The target is a DUF4890 domain-containing protein from Spirosoma, and this sequence may cover only one domain of it.

Target: MGRHRGMQPYQAADPTTRAQRMTDQMAKQLSLDEATSKKVYDLTLARAQKVDAIQKGTDDNKAKNQALKANADEFKSKLKGILTPDQFTKFESMRGRMGRGRGNSGPDGDKDSKDQK

Starting nanobody, numbered sequentially along the chain: QVQLQESGGGLVQAGGSLRLSCTVSGRLSVSSVLGWFRQAAGKGREFVAAMQWIIEKTYHTDSVKGRFTISKDSAKNTMYLQMNSLKPEDTAVYYCAHTSDSSSPFDPASYDNWGQGTQVTVSS

Computed backbone of the complex, before any changes:
Amino acid sequence: MGRHRGMQPYQAADPTTRAQRMTDQMAKQLSLDEATSKKVYDLTLARAQKVDAIQKGTDDNKAKNQALKANADEFKSKLKGILTPDQFTKFESMRGRMGRGRGNSGPDGDKDSKDQK
Amino acid sequence: QVQLQESGGGLVQAGGSLRLSCTVSGRLSVSSVLGWFRQAAGKGREFVAAMQWIIEKTYHTDSVKGRFTISKDSAKNTMYLQMNSLKPEDTAVYYCAHTSDSSSPFDPASYDNWGQGTQVTVSS
């Protein structure tokens, strides 16, 4: 009897569920109306389906990573055409926050320090 | 909180038509599904049709497919069930209901908010 038990789902595999959850999160965070939410959902579903197709393919990991990056870039480009400029700026800010809070004690930072009182 | 109110039920002869309405209030998300269920005397609630409100994906049980059509009017926040070619077996109290879980549109236990119901009686 095999001991492999990796088949218990936790909701990660269904692209429709992933797209709906992401769209609802974006709609809440960016205050999207119904029409915009539908457009964002269509785009987010297409992205999620392409991720799954890339992962199922036979390419090596380097090629897969490049394709995933291209897919993410295409999503961002199309999203910019759907959102208002303010919504897109906020979307960009939300994605950038995950890297905030790490140390920034780089020794070669610009040392143009100004004394201020 | 989503609130629902049905109307449009009544008595109709077999072969006839009725249109049910469900007026919706409250905030809906892309995951929100509005469903029609029916309960005949002495039976549990059974799935009839549903619509995922924003994306407009629809579902019908096999016994009503081709006879019943679900639609919406977003300006009036109203979902409709157009029932054609009605049969005595369609006699029931019809309910509209809401869930924010689009993965189980067929299961009445997945729905959080329910209307009061409207009686449809189809005579032979």

All structures and outcomes here come from a prediction model rather than measurement, so real binding may differ.

The first variant is V30F, in the nanobody's CDR1. V30 rests against the target's Q20, T23 and Y41, and its backbone hydrogen-bonds to target D24. With the swap, predicted affinity decreases. The model cannot place this variant with confidence, so there are no new contacts to interpret, though a phenyl ring may be too bulky for the space valine fills. The starting design remains the incumbent, meaning the best so far and the base for the next swap.

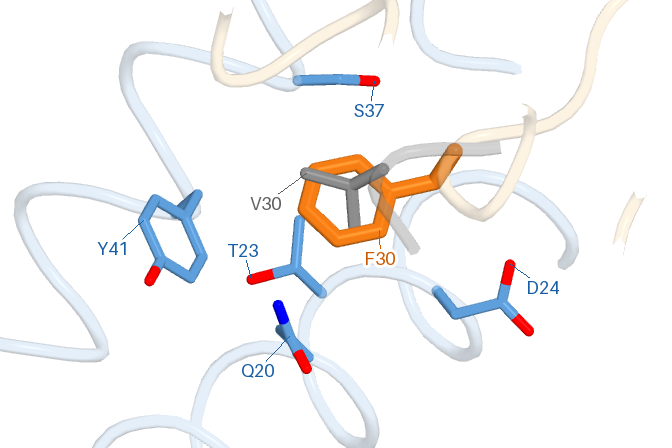
V30F beside target Q20, T23, D24, S37 and Y41, with the old side chain in gray, the new one in orange and target residues in blue. The close-ups each come from a single predicted structure, whose polar contacts are dashed; the text counts only contacts that most of the models share.

I55Q puts an amide in place of a CDR2 isoleucine that leans on target Y41. Predicted affinity is about the same, and the incumbent stays. The variant's pose is uncertain, so the tie says little about whether glutamine suits this spot.

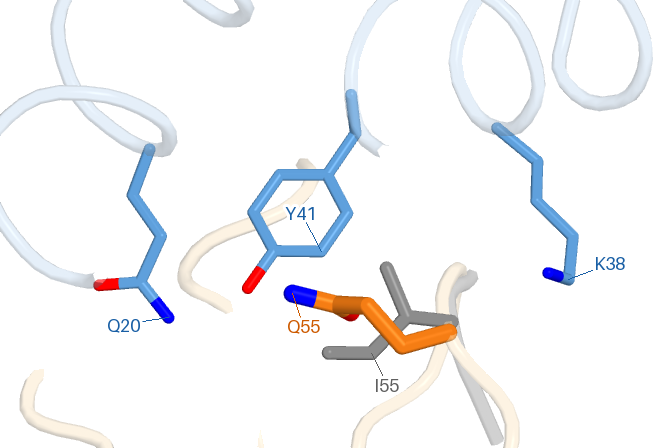
I55Q with target Q20, K38 and Y41.

I55L replaces that same Y41-facing isoleucine with its isomer. This is a better predicted binder and becomes the incumbent. Leucine still lies against Y41, while elsewhere the binder's S29 gains a hydrogen bond to target D24 and its Q52 loses one to target Q20. Leucine branches farther from the backbone, which may fit the aromatic ring more comfortably, although the contacts alone don't establish that.

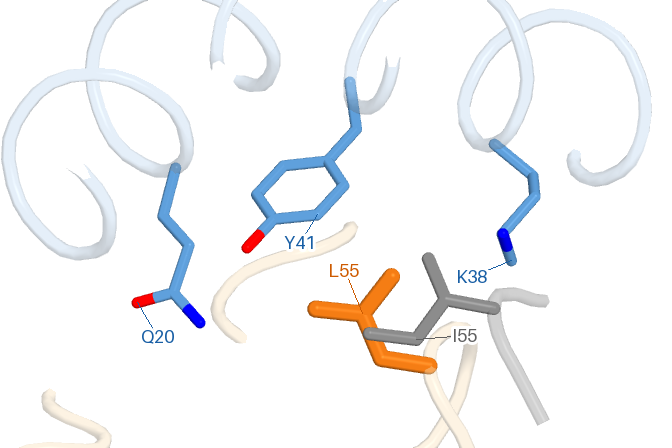
I55L with target Q20, K38 and Y41.

D107N removes a negative charge from a CDR3 position that has no consistent contact with the target. Predicted affinity increases, so the swap is carried forward alongside I55L. The asparagine makes no consistent contact either, and a hydrogen bond from the binder's framework S74 to target E34 disappears. The contacts don't explain this gain.

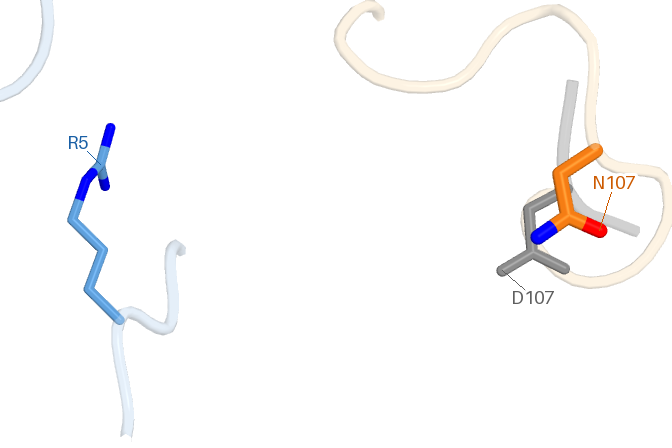
D107N with target R5.

In CDR2, I54 sits against target E34 and K38, and I54V shortens it by one carbon. The result is a poorer predicted binder, so isoleucine stays. Valine touches both residues, but the surroundings shift. The binder's K72 forms a salt bridge with E34 and S74 hydrogen-bonds to it, while binder E56 comes close to that same negative charge and V30 loses a contact it has in the incumbent with target S37. The smaller side chain probably covers the hydrocarbon stems of E34 and K38 less well, and the new polar contacts don't appear to compensate.

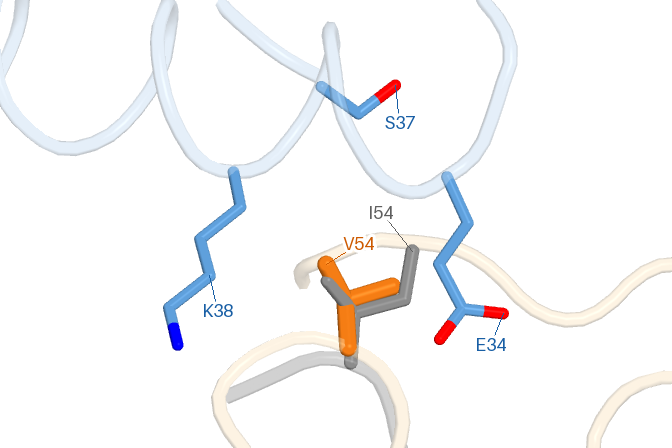
I54V with target E34, S37 and K38.

S31T adds a methyl group to a CDR1 serine that hydrogen-bonds to target D24 through both its backbone and its side chain. Predicted affinity decreases sharply, and the swap is dropped. No reliable pose emerges. Since threonine retains a hydroxyl, one possible explanation is that its branch crowds a tightly arranged pair of bonds.

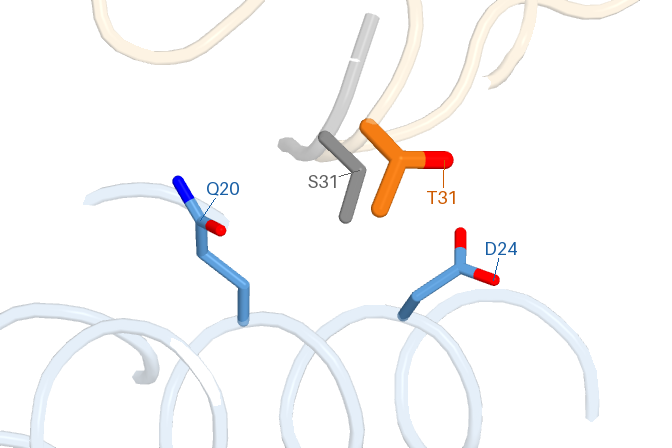
S31T with target Q20 and D24.

Nearby in CDR1, S29Y trades the serine's hydrogen bond to target D24 for a large aromatic side chain. This variant is a much better predicted binder and takes over as the incumbent. The tyrosine lies across target D24, A27 and K28, which span about one turn of a helix. Its ring likely buries the alanine methyl and the nonpolar portions of the two charged residues, a surface too wide for serine to cover.

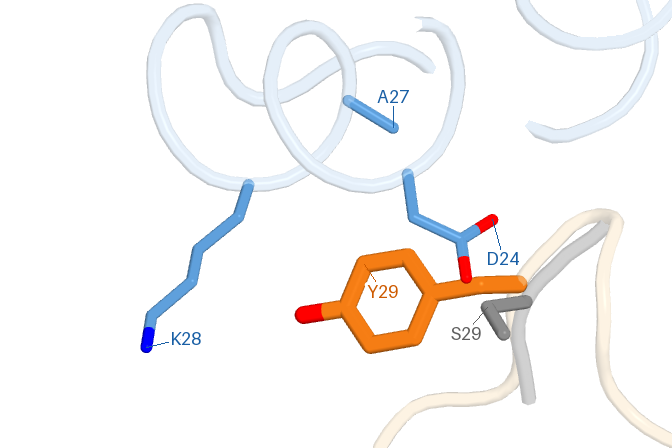
S29Y with target D24, A27 and K28.

S31N offers an amide in place of the serine that bonds twice to target D24. Predicted affinity decreases, and serine is retained. Asparagine keeps the backbone hydrogen bond but not the side-chain one, and the binder's V30 slips off target S37. Taken with the threonine result, this suggests that the site needs serine's small size as well as its hydroxyl.

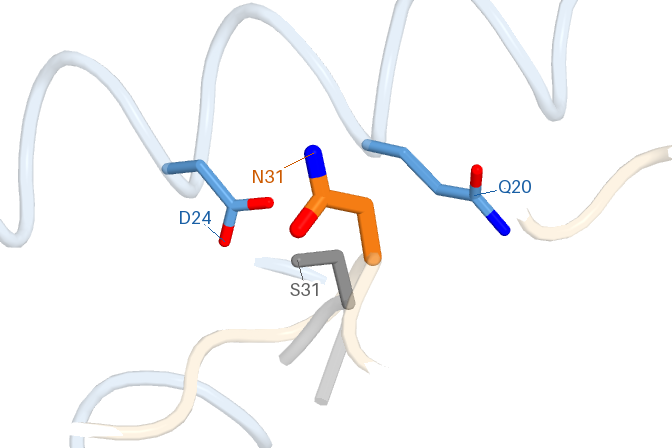
S31N with target Q20 and D24.

Y29Q exchanges the ring lying on target D24, A27 and K28 for a flexible polar chain. It is a poorer predicted binder than the incumbent. Glutamine touches D24 and hydrogen-bonds to it, but no longer covers A27 or K28. As with the original serine, a hydrogen bond here seems to be worth less than broad packing.

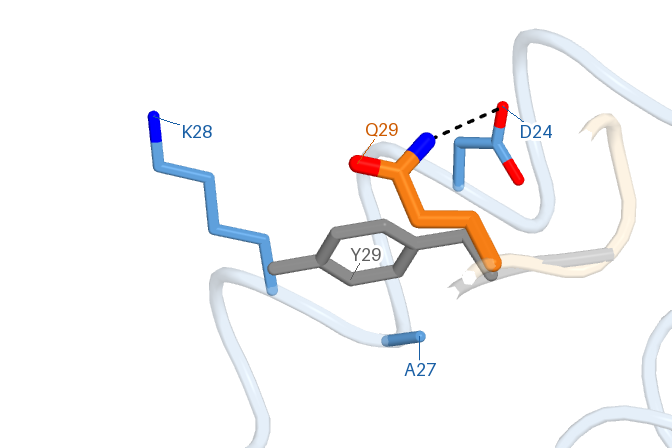
Y29Q with target D24, A27 and K28.

Y29H tries a different ring over the same three target residues. Predicted affinity decreases by a large margin, so tyrosine stays. Histidine contacts only D24, the binder's V30 loses target S37, and binder K72 picks up a salt bridge to target E34. Aromaticity alone is apparently not enough, perhaps because imidazole is too small and polar for this patch. The contacts don't make clear why the penalty is larger than with glutamine.

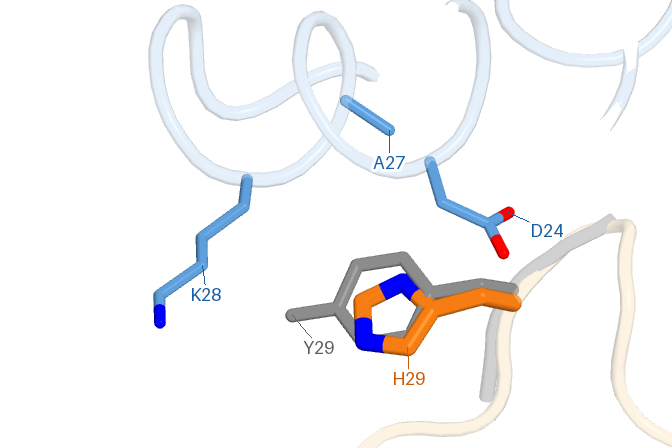
Y29H with target D24, A27 and K28.

Y29F removes only the hydroxyl from the tyrosine on target D24, A27 and K28. Predicted affinity is essentially unchanged, and the incumbent keeps Y29. Phenylalanine covers all three residues, and the binder's R27 adds a hydrogen bond to the backbone of target A27. This points to the six-membered ring as the useful part, with the hydroxyl being dispensable.

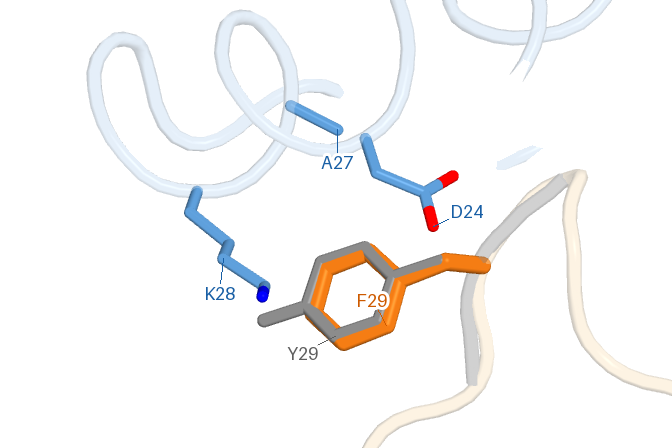
Y29F with target D24, A27 and K28.

D101N neutralizes a CDR3 aspartate that has no lasting contact with the target. The variant is about as good a predicted binder as the incumbent and is not adopted. Asparagine also finds no regular partner. The gain from D107N therefore doesn't seem to reflect a general benefit of removing negative charge from this loop.

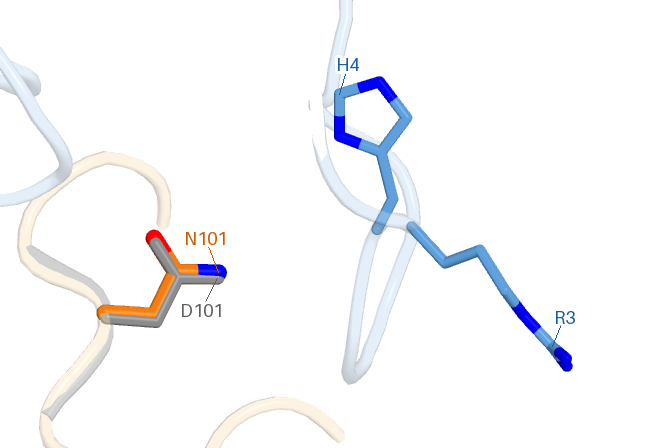
D101N with target R3 and H4.

V30I adds one carbon to the valine that, in the incumbent, touches target Q20, T23, S37 and Y41 and bonds to D24 through its backbone. Predicted affinity holds about level, so valine remains. Isoleucine preserves all of those contacts except S37. The site seems to accept a slightly longer branched side chain without rewarding it, whereas phenylalanine may exceed the room available.

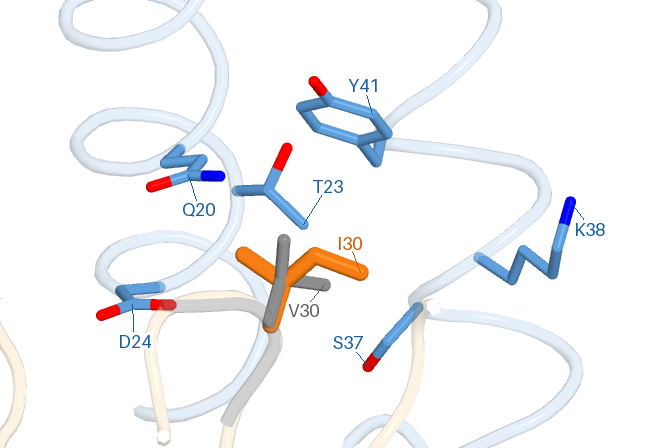
V30I with target Q20, T23, D24, S37, K38 and Y41.

S100R places a long, positively charged side chain at a CDR3 position where serine has no regular target contact. There is no clear change in predicted affinity, and the incumbent stands. The arginine does form a salt bridge with target D24, and binder R27 gains a hydrogen bond to the backbone of target A27. The cost of desolvating and ordering the arginine may offset the bridge, especially as CDR1 already supplies D24 with partners.

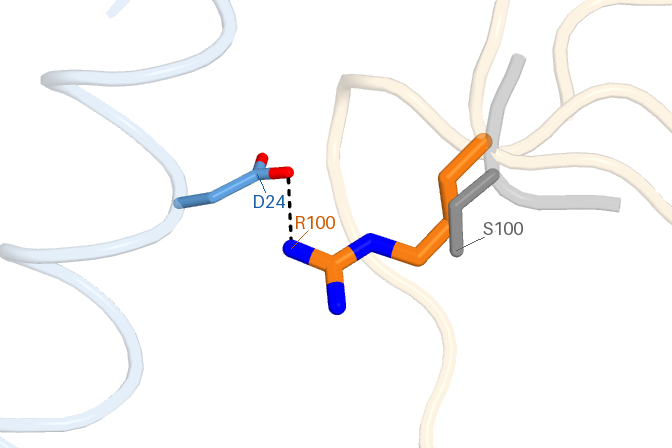
S100R with target D24.

I54Q makes the side chain against target E34 and K38 polar and unbranched. This is a far poorer predicted binder, and it is discarded. Glutamine keeps the E34 contact but loses K38, and the salt bridge from binder K72 to E34 appears again. Together with I54V, this suggests that the position needs enough hydrophobic bulk to cover both target side chains.

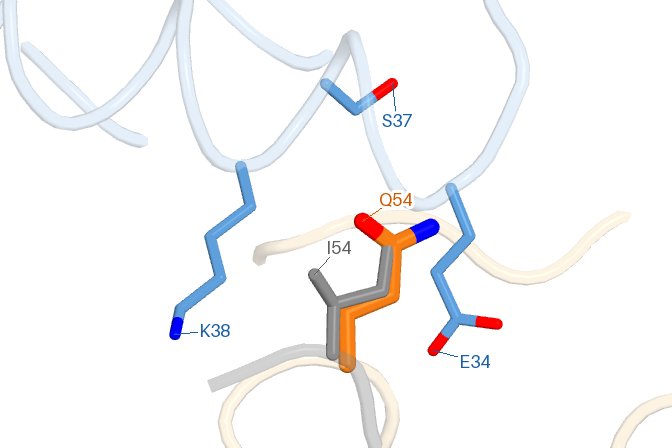
I54Q with target E34, S37 and K38.

L55G removes the side chain that rests on target Y41. Predicted affinity decreases, so leucine is kept. Glycine loses Y41 and only grazes target K38, while binder K72 once more bridges to target E34. The lost packing is the likely cause, and added backbone flexibility may contribute.

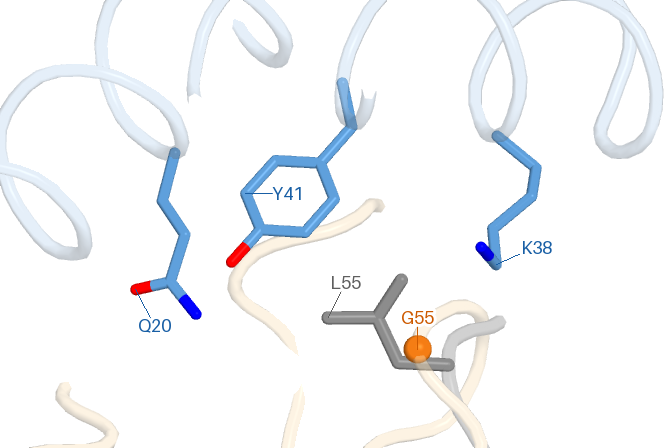
L55G with target Q20, K38 and Y41.

The best design overall is S29Y/I55L/D107N. It is a much better predicted binder than the start, and its interface is modelled with confidence.

Final sequence: QVQLQESGGGLVQAGGSLRLSCTVSGRLYVSSVLGWFRQAAGKGREFVAAMQWILEKTYHTDSVKGRFTISKDSAKNTMYLQMNSLKPEDTAVYYCAHTSDSSSPFNPASYDNWGQGTQVTVSS

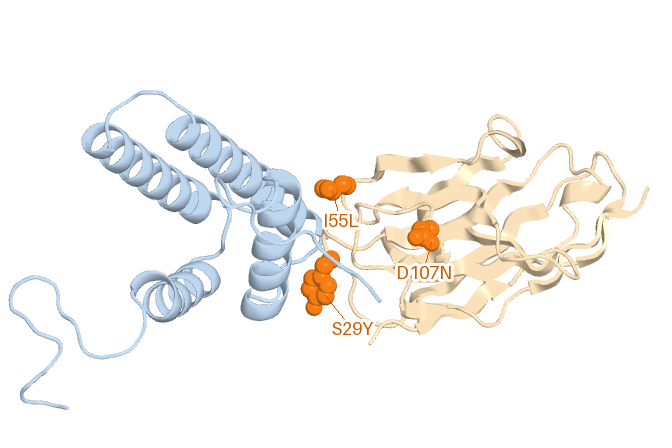
The whole final complex, with the target in pale blue, the binder in pale orange and the side chains that differ from the start as orange spheres.

On this target, the predictions favor well-fitted hydrophobic side chains on a mostly polar helical surface, anchored by hydrogen bonds to target D24. In CDR1, position 29 does best with tyrosine or phenylalanine across target D24, A27 and K28. Position 30 suits valine or isoleucine against target Q20, T23 and Y41, and position 31 favors serine for its two bonds to D24. In CDR2, the preferences are isoleucine at 54 over target E34 and K38, and leucine at 55 on target Y41. Asparagine is favored over aspartate at 107, for no reason visible in the contacts.

The final model also has hydrogen bonds from binder W53 and S74 to target E34, from binder S102 to target Q20, and from binder R27 to the backbone of target L32. Those positions are never varied, so their individual worth is unknown.

The predictions argue against polar replacements for the ring at 29, phenylalanine at 30, enlarging the serine at 31, a smaller or polar residue at 54, and removing the side chain at 55. They also give little reason to chase salt bridges: the one from binder R100 brings no clear gain, and the one from binder K72 appears only in poorer predicted binders.